The target was a DUF2528 family protein from Undibacterium.

Target sequence: MSNIKKYKVTYDLFDLYVEIDHEVMTDEKLHEINNFWGNATYRFKSQNKGDITATVLKLLASEVFRQSVTSWNPIDQFEWGKGKGIEGWPSMDGSDGIKITHVDELFFDADEMTIEIVD

Starting minibinder sequence: SRARRKARILIRLVREALERGEANPEIVQAYIDQFYRLAEENRGSSPLYYLFRESGEELEEKLRRYLEANQ

Predicted starting complex, target first:
């Protein structure tokens, strides 16, 4: 049986939606991702108060939105075997217990626009 | 405003990608085109018109300099 939790990560005004199956993407594996990058202890203990899931999700959001300027399909850039993969990250299709289900485009939509009449 | 913050974030991400030599010019051009479309759609709103027009102009200049440097 899976232990899937759904997360919304907000990178300022842009949202990333991620599902994690914690029976597959365990805390040990989340720590492996965090430890690939420098300052892992600071991110885990000081910035995220010992929450490894939050630590990794924030790192992931930064990477995804960076990829949105370099690639037409940022999520595909994480795929090992079909794509190049991104060093330090597993595939984001759920095969390793973590899946990106939606990422906001860096485009504006009508709901975020405001019209003001200037008298 | 929310629109101004989104525009500044997008411009920062593009600038950083250009500085790393990793920007995709076609994607950056799509963002420029979006800003110019948004400016035209907001001609009745001076603050949004200028925000979008100027944001498009800023990205366009950054892309132009990048492409010239990488001829």
């Amino acid at each position: 049986m899976s232990n899937i939790k759904k997360y919304k990560v907000t990178y300022d005004l842009f949202d990333l939606y991620v599902e994690i199956d914690h029976e597959v993407m365990t805390d040990e594996k989340l720590h492996e991702i965090n430890n690939f990058w420098g300052n892992a202890t600071y991110r885990f203990k000081s910035q995220n108060k010992g929450d490894i899931t939050a630590t990794v999700l924030k790192l992931l959001a930064s990477e995804v939105f960076r990829q949105s300027v370099t690639s037409w399909n940022p999520i595909d850039q994480f795929e090992w075997g079909k794509g190049k993969g991104i060093e330090g990250w597993p595939s984001m299709d759920g095969s390793d217990g973590i899946k990106i289900t939606h990422v906001d485009e860096l485009f504006f939509d009508a709901d975020e626009m405001t019209i003001e009449i200037v008298d | 405003s929310r629109a101004r913050r989104k525009a500044r974030i997008l411009i920062r991400l593009v600038r950083e990608a250009l500085e790393r030599g990793e920007a995709n010019p076609e994607i950056v051009q799509a963002y420029i085109d979006q800003f110019y479309r948004l400016a035209e759609e907001n001609r009745g709103s001076s603050p949004l018109y200028y925000l979008f027009r100027e944001s498009g102009e800023e990205l366009e200049e950054k892309l132009r300099r990048y492409l010239e440097a990488n001829q």

Every structure and outcome described here was computed, and none rests on a binding measurement.

The first design changed binder leucine 38 to methionine and was predicted to bind better. Both side chains, in helix 2, packed against target Phe108 and Met113, and binder Leu13 gained a contact with target Phe65. Flexible methionine may have fitted this nonpolar patch more comfortably than branched leucine. This became the working design.

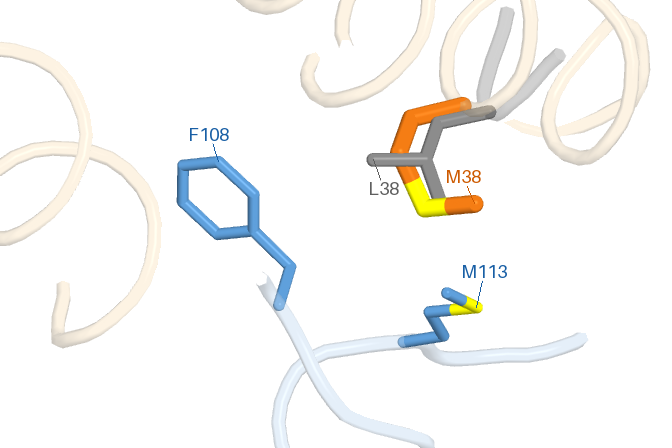
Leucine 38 to methionine beside target Phe108 and Met113, with the old side chain gray, the new one orange and target residues blue. Only one of the repeated predictions is pictured each time, with dashes for its possible hydrogen bonds; the description keeps to bonds found in a majority of the models.

Mutating binder glutamate 22 to glutamine left the score essentially unchanged. Either residue at this loop position only grazed target Thr70, so the charge apparently mattered little. Glu22 stayed.

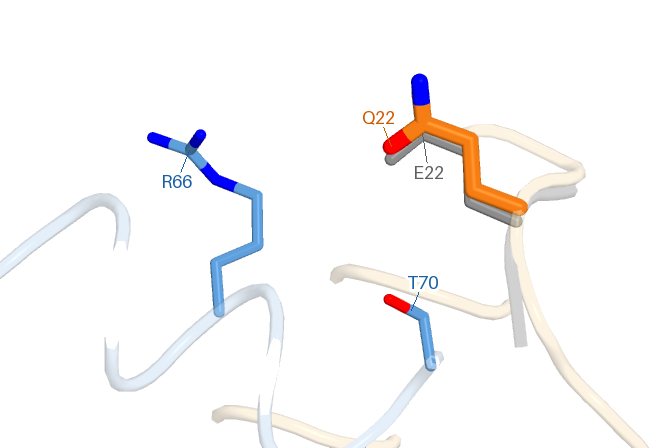
Glutamate 22 to glutamine, with target Arg66 and Thr70.

Binder leucine 13 to methionine was expected to reduce affinity greatly. Leucine, in helix 1, had rested against target Phe65 and Leu106, whereas the variant could not be placed reliably on the target. This site seemed to need leucine's shape as well as its hydrophobicity, and Leu13 was retained.

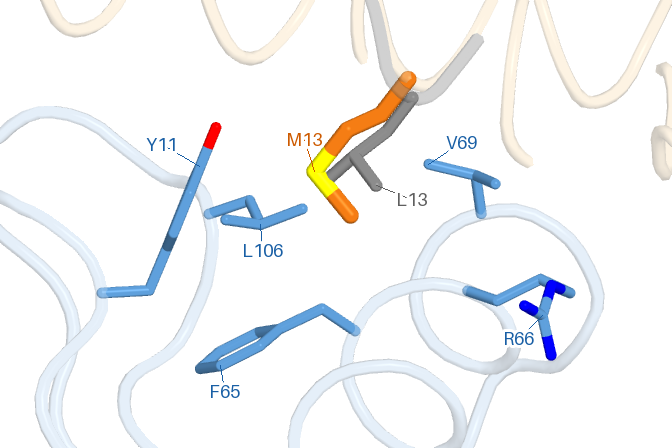
Leucine 13 to methionine, with target Tyr11, Phe65, Arg66, Val69 and Leu106.

The next design combined binder glutamate 26 to aspartate with isoleucine 27 to tyrosine, and was far inferior by the score. No dependable binding mode emerged. In helix 2, Glu26 had only brushed target Trp72, while Ile27 had nestled against target Val69, Thr70, Ser71 and Trp72. Crowding by tyrosine was a plausible cause, though the mutations were not separated. Both were discarded.

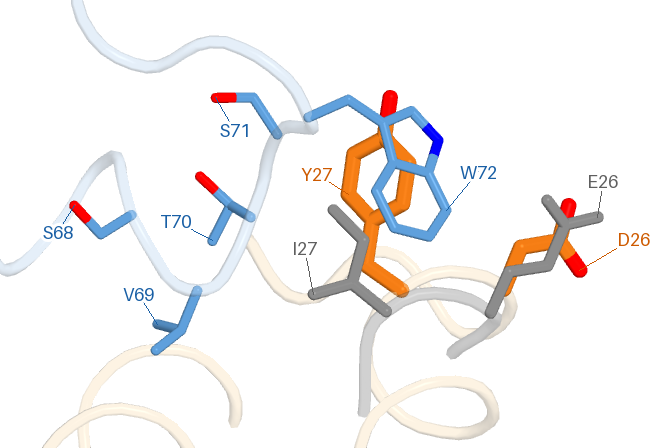
Isoleucine 27 to tyrosine and glutamate 26 to aspartate, with target residues Ser68 through Trp72.

Changing binder alanine 3 to valine made no appreciable difference to predicted binding. Alanine, near the start of helix 1, had scarcely reached target Phe108, whereas valine packed against both it and target Met113. The added contact brought no evident benefit, and Ala3 remained.

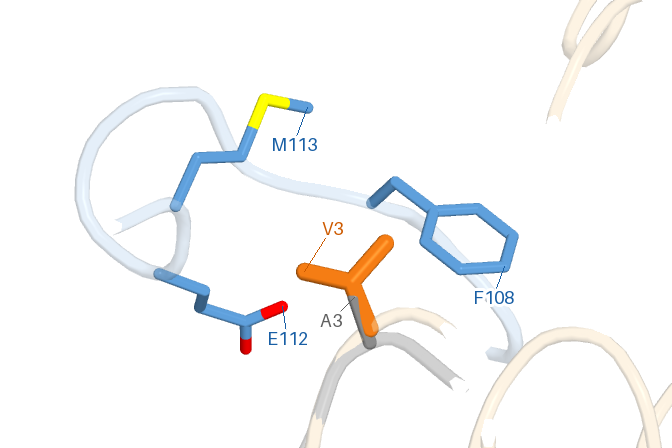
Alanine 3 to valine, with target Phe108, Glu112 and Met113.

Binder glutamine 34 to asparagine was expected to enhance affinity. Glutamine, in helix 2, had hydrogen-bonded to the backbone of target Leu106 and Phe108. Asparagine kept the bond to Phe108 and the packing against target Phe107 and Phe108. The shorter amide may have held that bond with less loss of freedom, and it entered the working design.

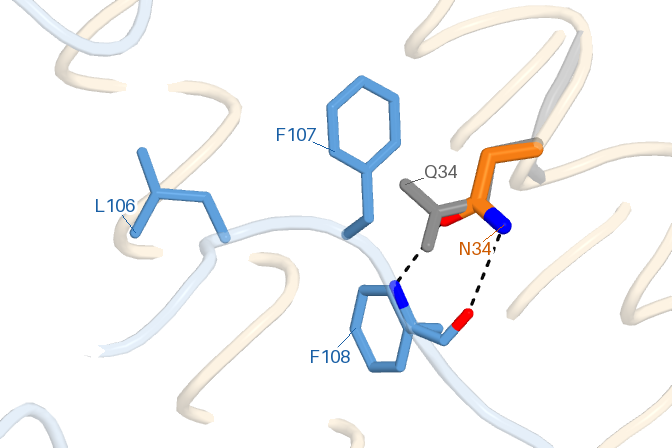
Glutamine 34 to asparagine, with target Leu106, Phe107 and Phe108.

With binder asparagine 34 changed to valine, the design was predicted to bind much worse. Its position on the target became uncertain. Valine's side chain cannot hydrogen-bond to the backbone of target Phe108, which suggested that this site needed a polar partner despite its aromatic surroundings. Asn34 was kept.

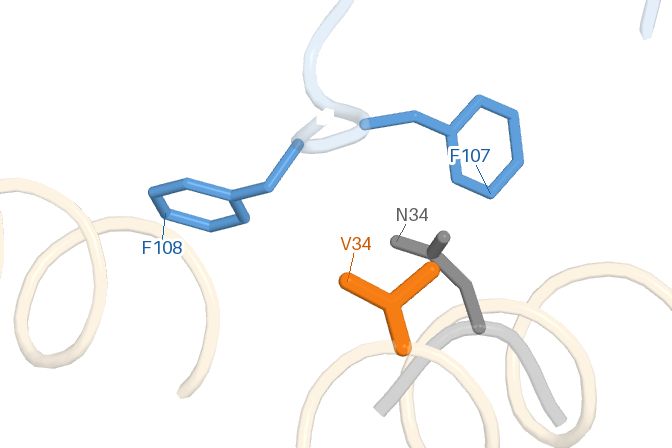
Asparagine 34 to valine, with target Phe107 and Phe108.

Binder arginine 20 to isoleucine, together with asparagine 24 to threonine, proved far inferior by the score. Arg20, in helix 1, had lain against target Arg66 despite their like charges, and the loop residue Asn24 had touched target Thr70. Any relief of repulsion did not suffice, since no convincing complex was obtained. The loss could not be assigned to either mutation, and neither was kept.

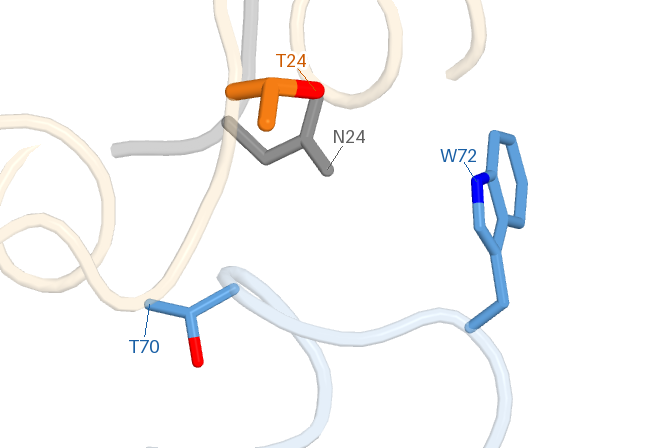
Asparagine 24 to threonine, with the variant overlaid on the earlier design's pose beside target Thr70 and Trp72.

A design carrying binder lysine 6 to asparagine and glutamate 26 to aspartate was expected to reduce affinity sharply. Lys6, in helix 1, had packed against target Phe14, Leu106 and Phe108, hydrogen-bonded to the backbone of target Phe107 and formed a salt bridge with target Glu112. Short, neutral asparagine retained some packing but neither polar interaction. Binder residue 26 remained marginal, making the lysine the likelier, though unproven, source of the loss. The pair was dropped.

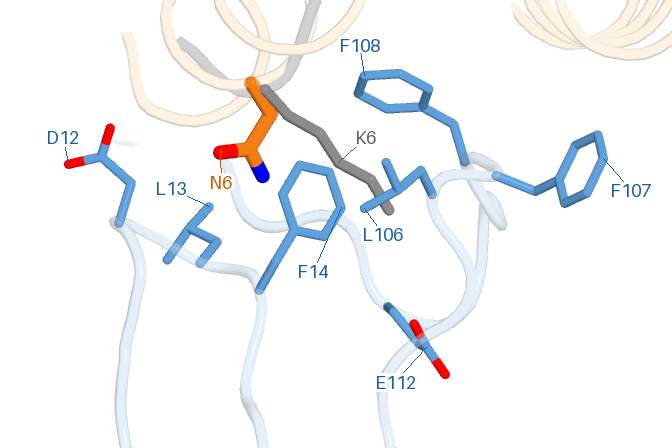
Lysine 6 to asparagine, with target Asp12, Leu13, Phe14, Leu106, Phe107, Phe108 and Glu112.

Pairing binder alanine 30 to tyrosine with asparagine 34 to glutamate gave a design predicted to bind worse. Tyr30, in helix 2, still met target Trp72 but lost alanine's contact with target Phe107. Glu34 made no persistent contact, perhaps because a carboxylate cannot donate a hydrogen bond as an amide can. Either change could have been responsible, and the working design stood.

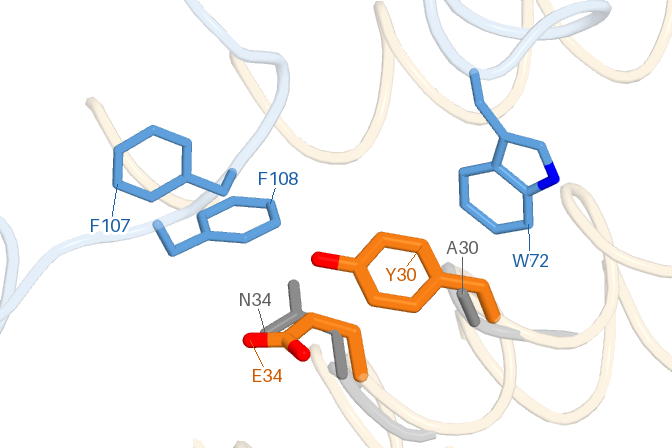
Alanine 30 to tyrosine and asparagine 34 to glutamate, with target Trp72, Phe107 and Phe108.

Binder tyrosine 31 to phenylalanine was superior by the score. The ring, in helix 2, still packed against target Val69, Leu106 and Phe107, but the hydrogen bond to the backbone of target Ser68 disappeared. Burying a hydroxyl costs it its interactions with water, and that bond may not have repaid the cost. Phe31 was carried forward.

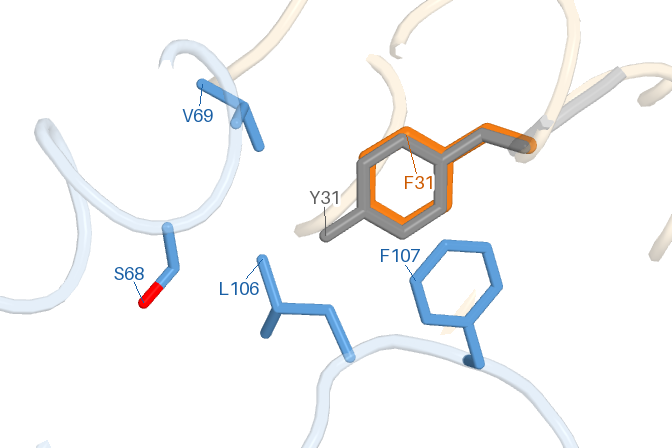
Tyrosine 31 to phenylalanine, with target Ser68, Val69, Leu106 and Phe107.

Binder isoleucine 9 to threonine and asparagine 34 to histidine were together expected to enhance affinity. Thr9, in helix 1, preserved the packing against target Asp12 and Phe14, reached target Tyr11 and hydrogen-bonded to Asp12. Binder Arg12 gained a hydrogen bond to that tyrosine and a salt bridge to that aspartate, while binder Arg5 lost its own bridge and binder Lys6 its backbone bond. His34 maintained the bond to the backbone of target Phe108. Both mutations joined the working design, although this comparison could not divide the credit.

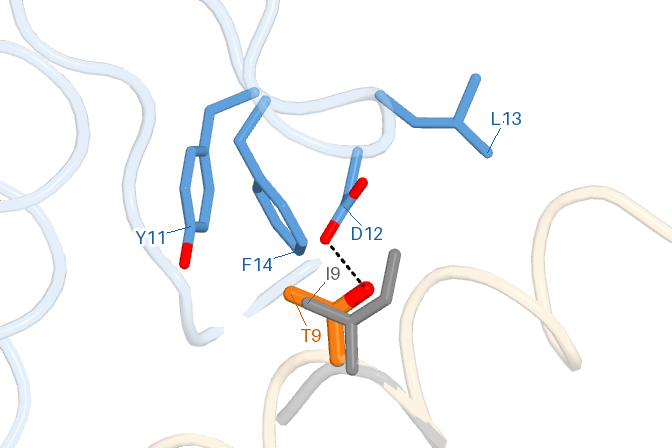
Isoleucine 9 to threonine, with target Tyr11, Asp12, Leu13 and Phe14.

Predicted binding stayed about level when binder arginine 2 was mutated to leucine. Both residues, at the start of helix 1, leaned on target Leu13, suggesting that the charge was dispensable there. Arg2 was left in place.

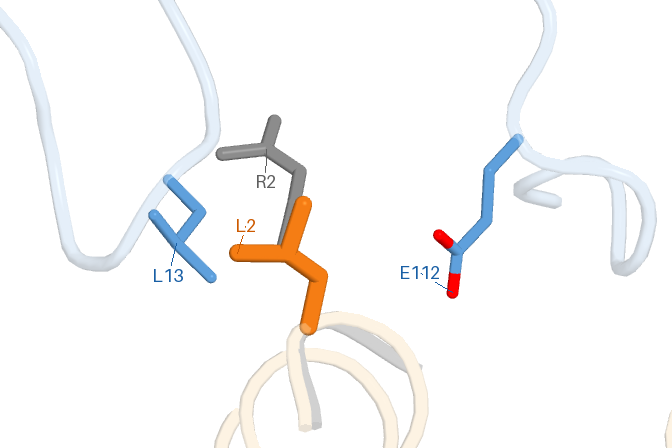
Arginine 2 to leucine, with target Leu13 and Glu112.

Mutation of binder leucine 13 to tyrosine produced a design predicted to bind far worse. Leucine by then sat among target Tyr11, Phe65, Val69 and Leu106, and the variant found no reliable placement. A large ring with a polar tip probably suited this hydrophobic pocket poorly, so leucine stayed.

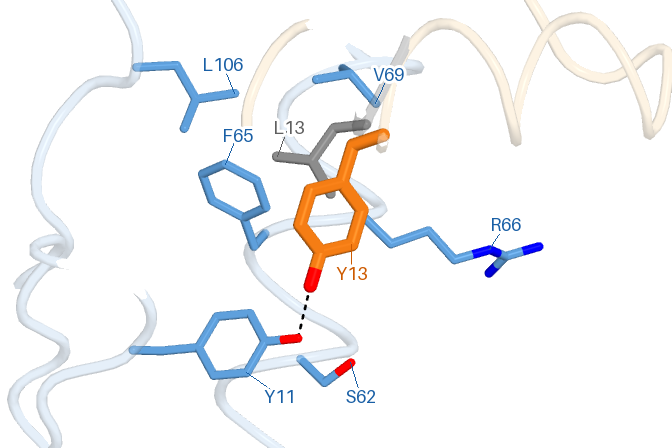
Leucine 13 to tyrosine, with target Tyr11, Ser62, Phe65, Arg66, Val69 and Leu106.

Changing binder threonine 9 to isoleucine was expected to reduce affinity greatly. Isoleucine packed against target Asp12, Leu13 and Phe14, but the hydrogen bond to Asp12 vanished, as did binder Arg12's salt bridge. The return of binder Arg5's bridge did not compensate. Because binder His34 was still present, this reversal isolated Thr9 and pointed to it as the source of the pair's earlier gain. Threonine was retained.

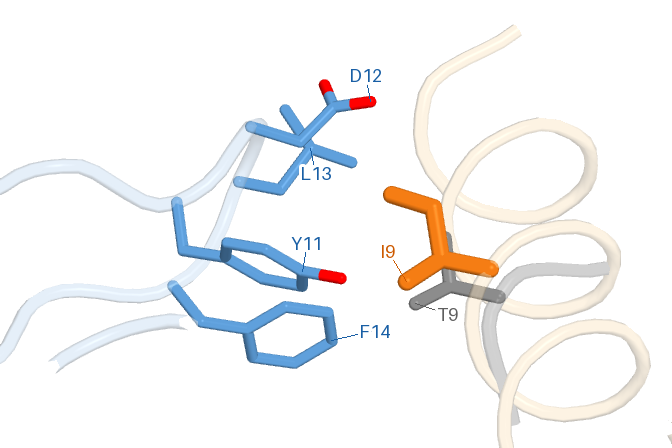
Threonine 9 to isoleucine, with target Tyr11, Asp12, Leu13 and Phe14.

Binder leucine 13 to tryptophan was far inferior by the score. The indole touched all of leucine's partners and target Phe14 as well, but binder Thr9 lost its hydrogen bond to target Asp12, and binder Arg12 its bond to target Tyr11. The extra bulk seemed to disturb the neighboring polar network, and the mutation was rejected.

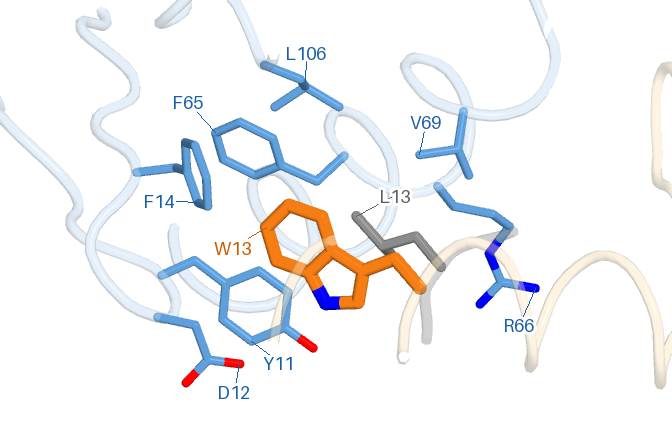
Leucine 13 to tryptophan, with target Tyr11, Asp12, Phe14, Phe65, Arg66, Val69 and Leu106.

The combination of binder threonine 9 to alanine and phenylalanine 31 to leucine was predicted to bind worse. Ala9 merely touched target Asp12, without a hydrogen bond, and Leu31 fell short of target Val69. Binder Leu13 also lost contact with target Val69 and Leu106. New bonds from the binder's loop apparently did not offset these losses. The mutations' separate effects were unresolved, and neither was adopted.

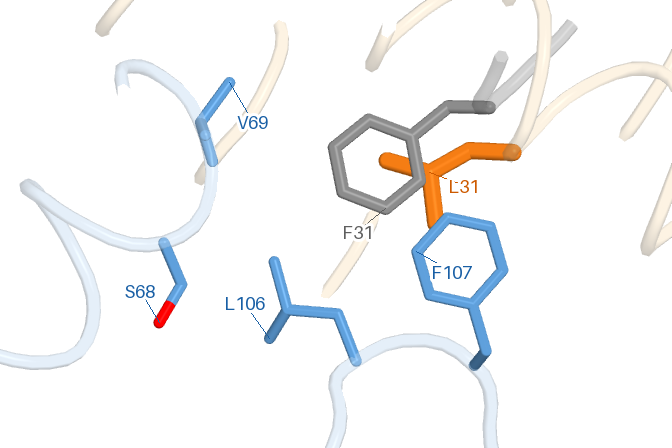
Phenylalanine 31 to leucine, with target Ser68, Val69, Leu106 and Phe107.

Binder leucine 10 to glutamine was expected to reduce affinity severely. Leucine, in helix 1, had packed against target Leu106. Glutamine kept that contact, hydrogen-bonded to the same residue's backbone and reached target Phe108, which binder Phe35 no longer touched. Burying an amide among nonpolar groups probably cost more than the bond returned. Leu10 remained.

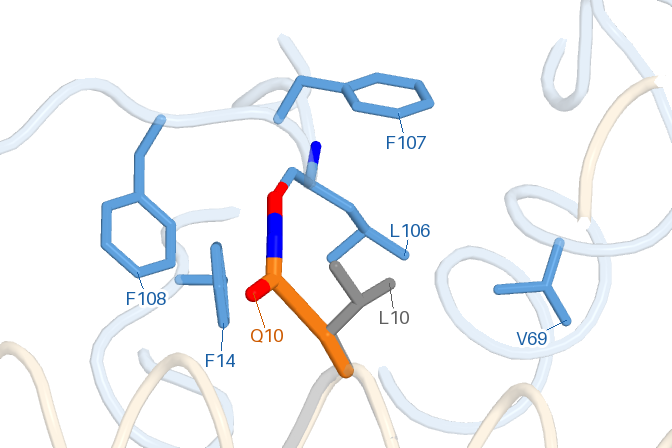
Leucine 10 to glutamine, with target Phe14, Val69, Leu106, Phe107 and Phe108.

Mutating binder lysine 6 to tyrosine gave a design that was far inferior by the score. Lysine had lain along target Leu13, Phe14 and Phe108. Tyrosine left the first of these, reached target Leu106 and Met113, and bonded to the Leu106 backbone. Meanwhile, binder Leu13 lost target Val69 and Leu106, and binder Thr9 lost target Tyr11. The rigid ring may have shifted helix 1, and Lys6 was kept.

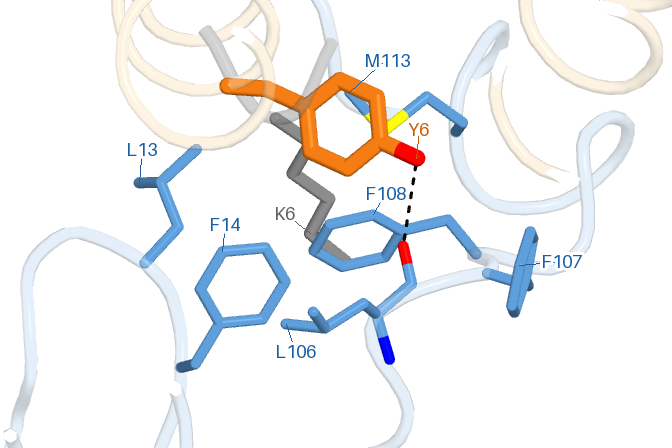
Lysine 6 to tyrosine, with target Leu13, Phe14, Leu106, Phe107, Phe108 and Met113.

The best design overall therefore carried isoleucine 9 to threonine, tyrosine 31 to phenylalanine, glutamine 34 to histidine and leucine 38 to methionine. It was predicted to bind far better than the starting design, with a confidently modelled interface.

Final sequence: SRARRKARTLIRLVREALERGEANPEIVQAFIDHFYRMAEENRGSSPLYYLFRESGEELEEKLRRYLEANQ

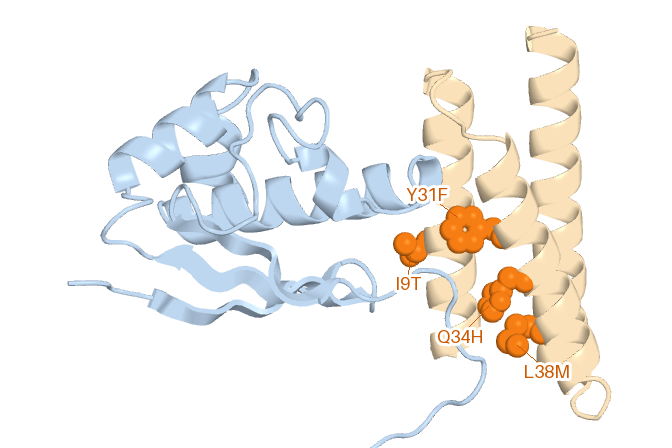
The final complex, with the target pale blue, the binder pale orange and side chains that differ from the start as orange spheres.

The predictions favored a closely fitted hydrophobic center, with binder Leu10, Leu13 and Phe31 covering target Phe65, Val69, Leu106 and Phe107. Binder Ile27 lay beside target Trp72, and methionine was preferred at binder position 38, where it ended up against target Ala110. Around this center, the models favored threonine at binder position 9, joining binder Arg12 at target Tyr11 and Asp12, and a long, flexible lysine at position 6. Binder position 34 appeared to need a polar side chain able to bond to the backbone of target Phe108, such as asparagine or histidine, while binder positions 2, 3 and 22 tolerated the changes tried.

The predictions argued against methionine or aromatic rings at binder position 13, glutamine at 10, isoleucine at 9, valine at 34 and tyrosine at 6 or 31. Extra contacts were no guarantee of better predicted binding, particularly when they buried a polar group or came at the expense of neighboring interactions.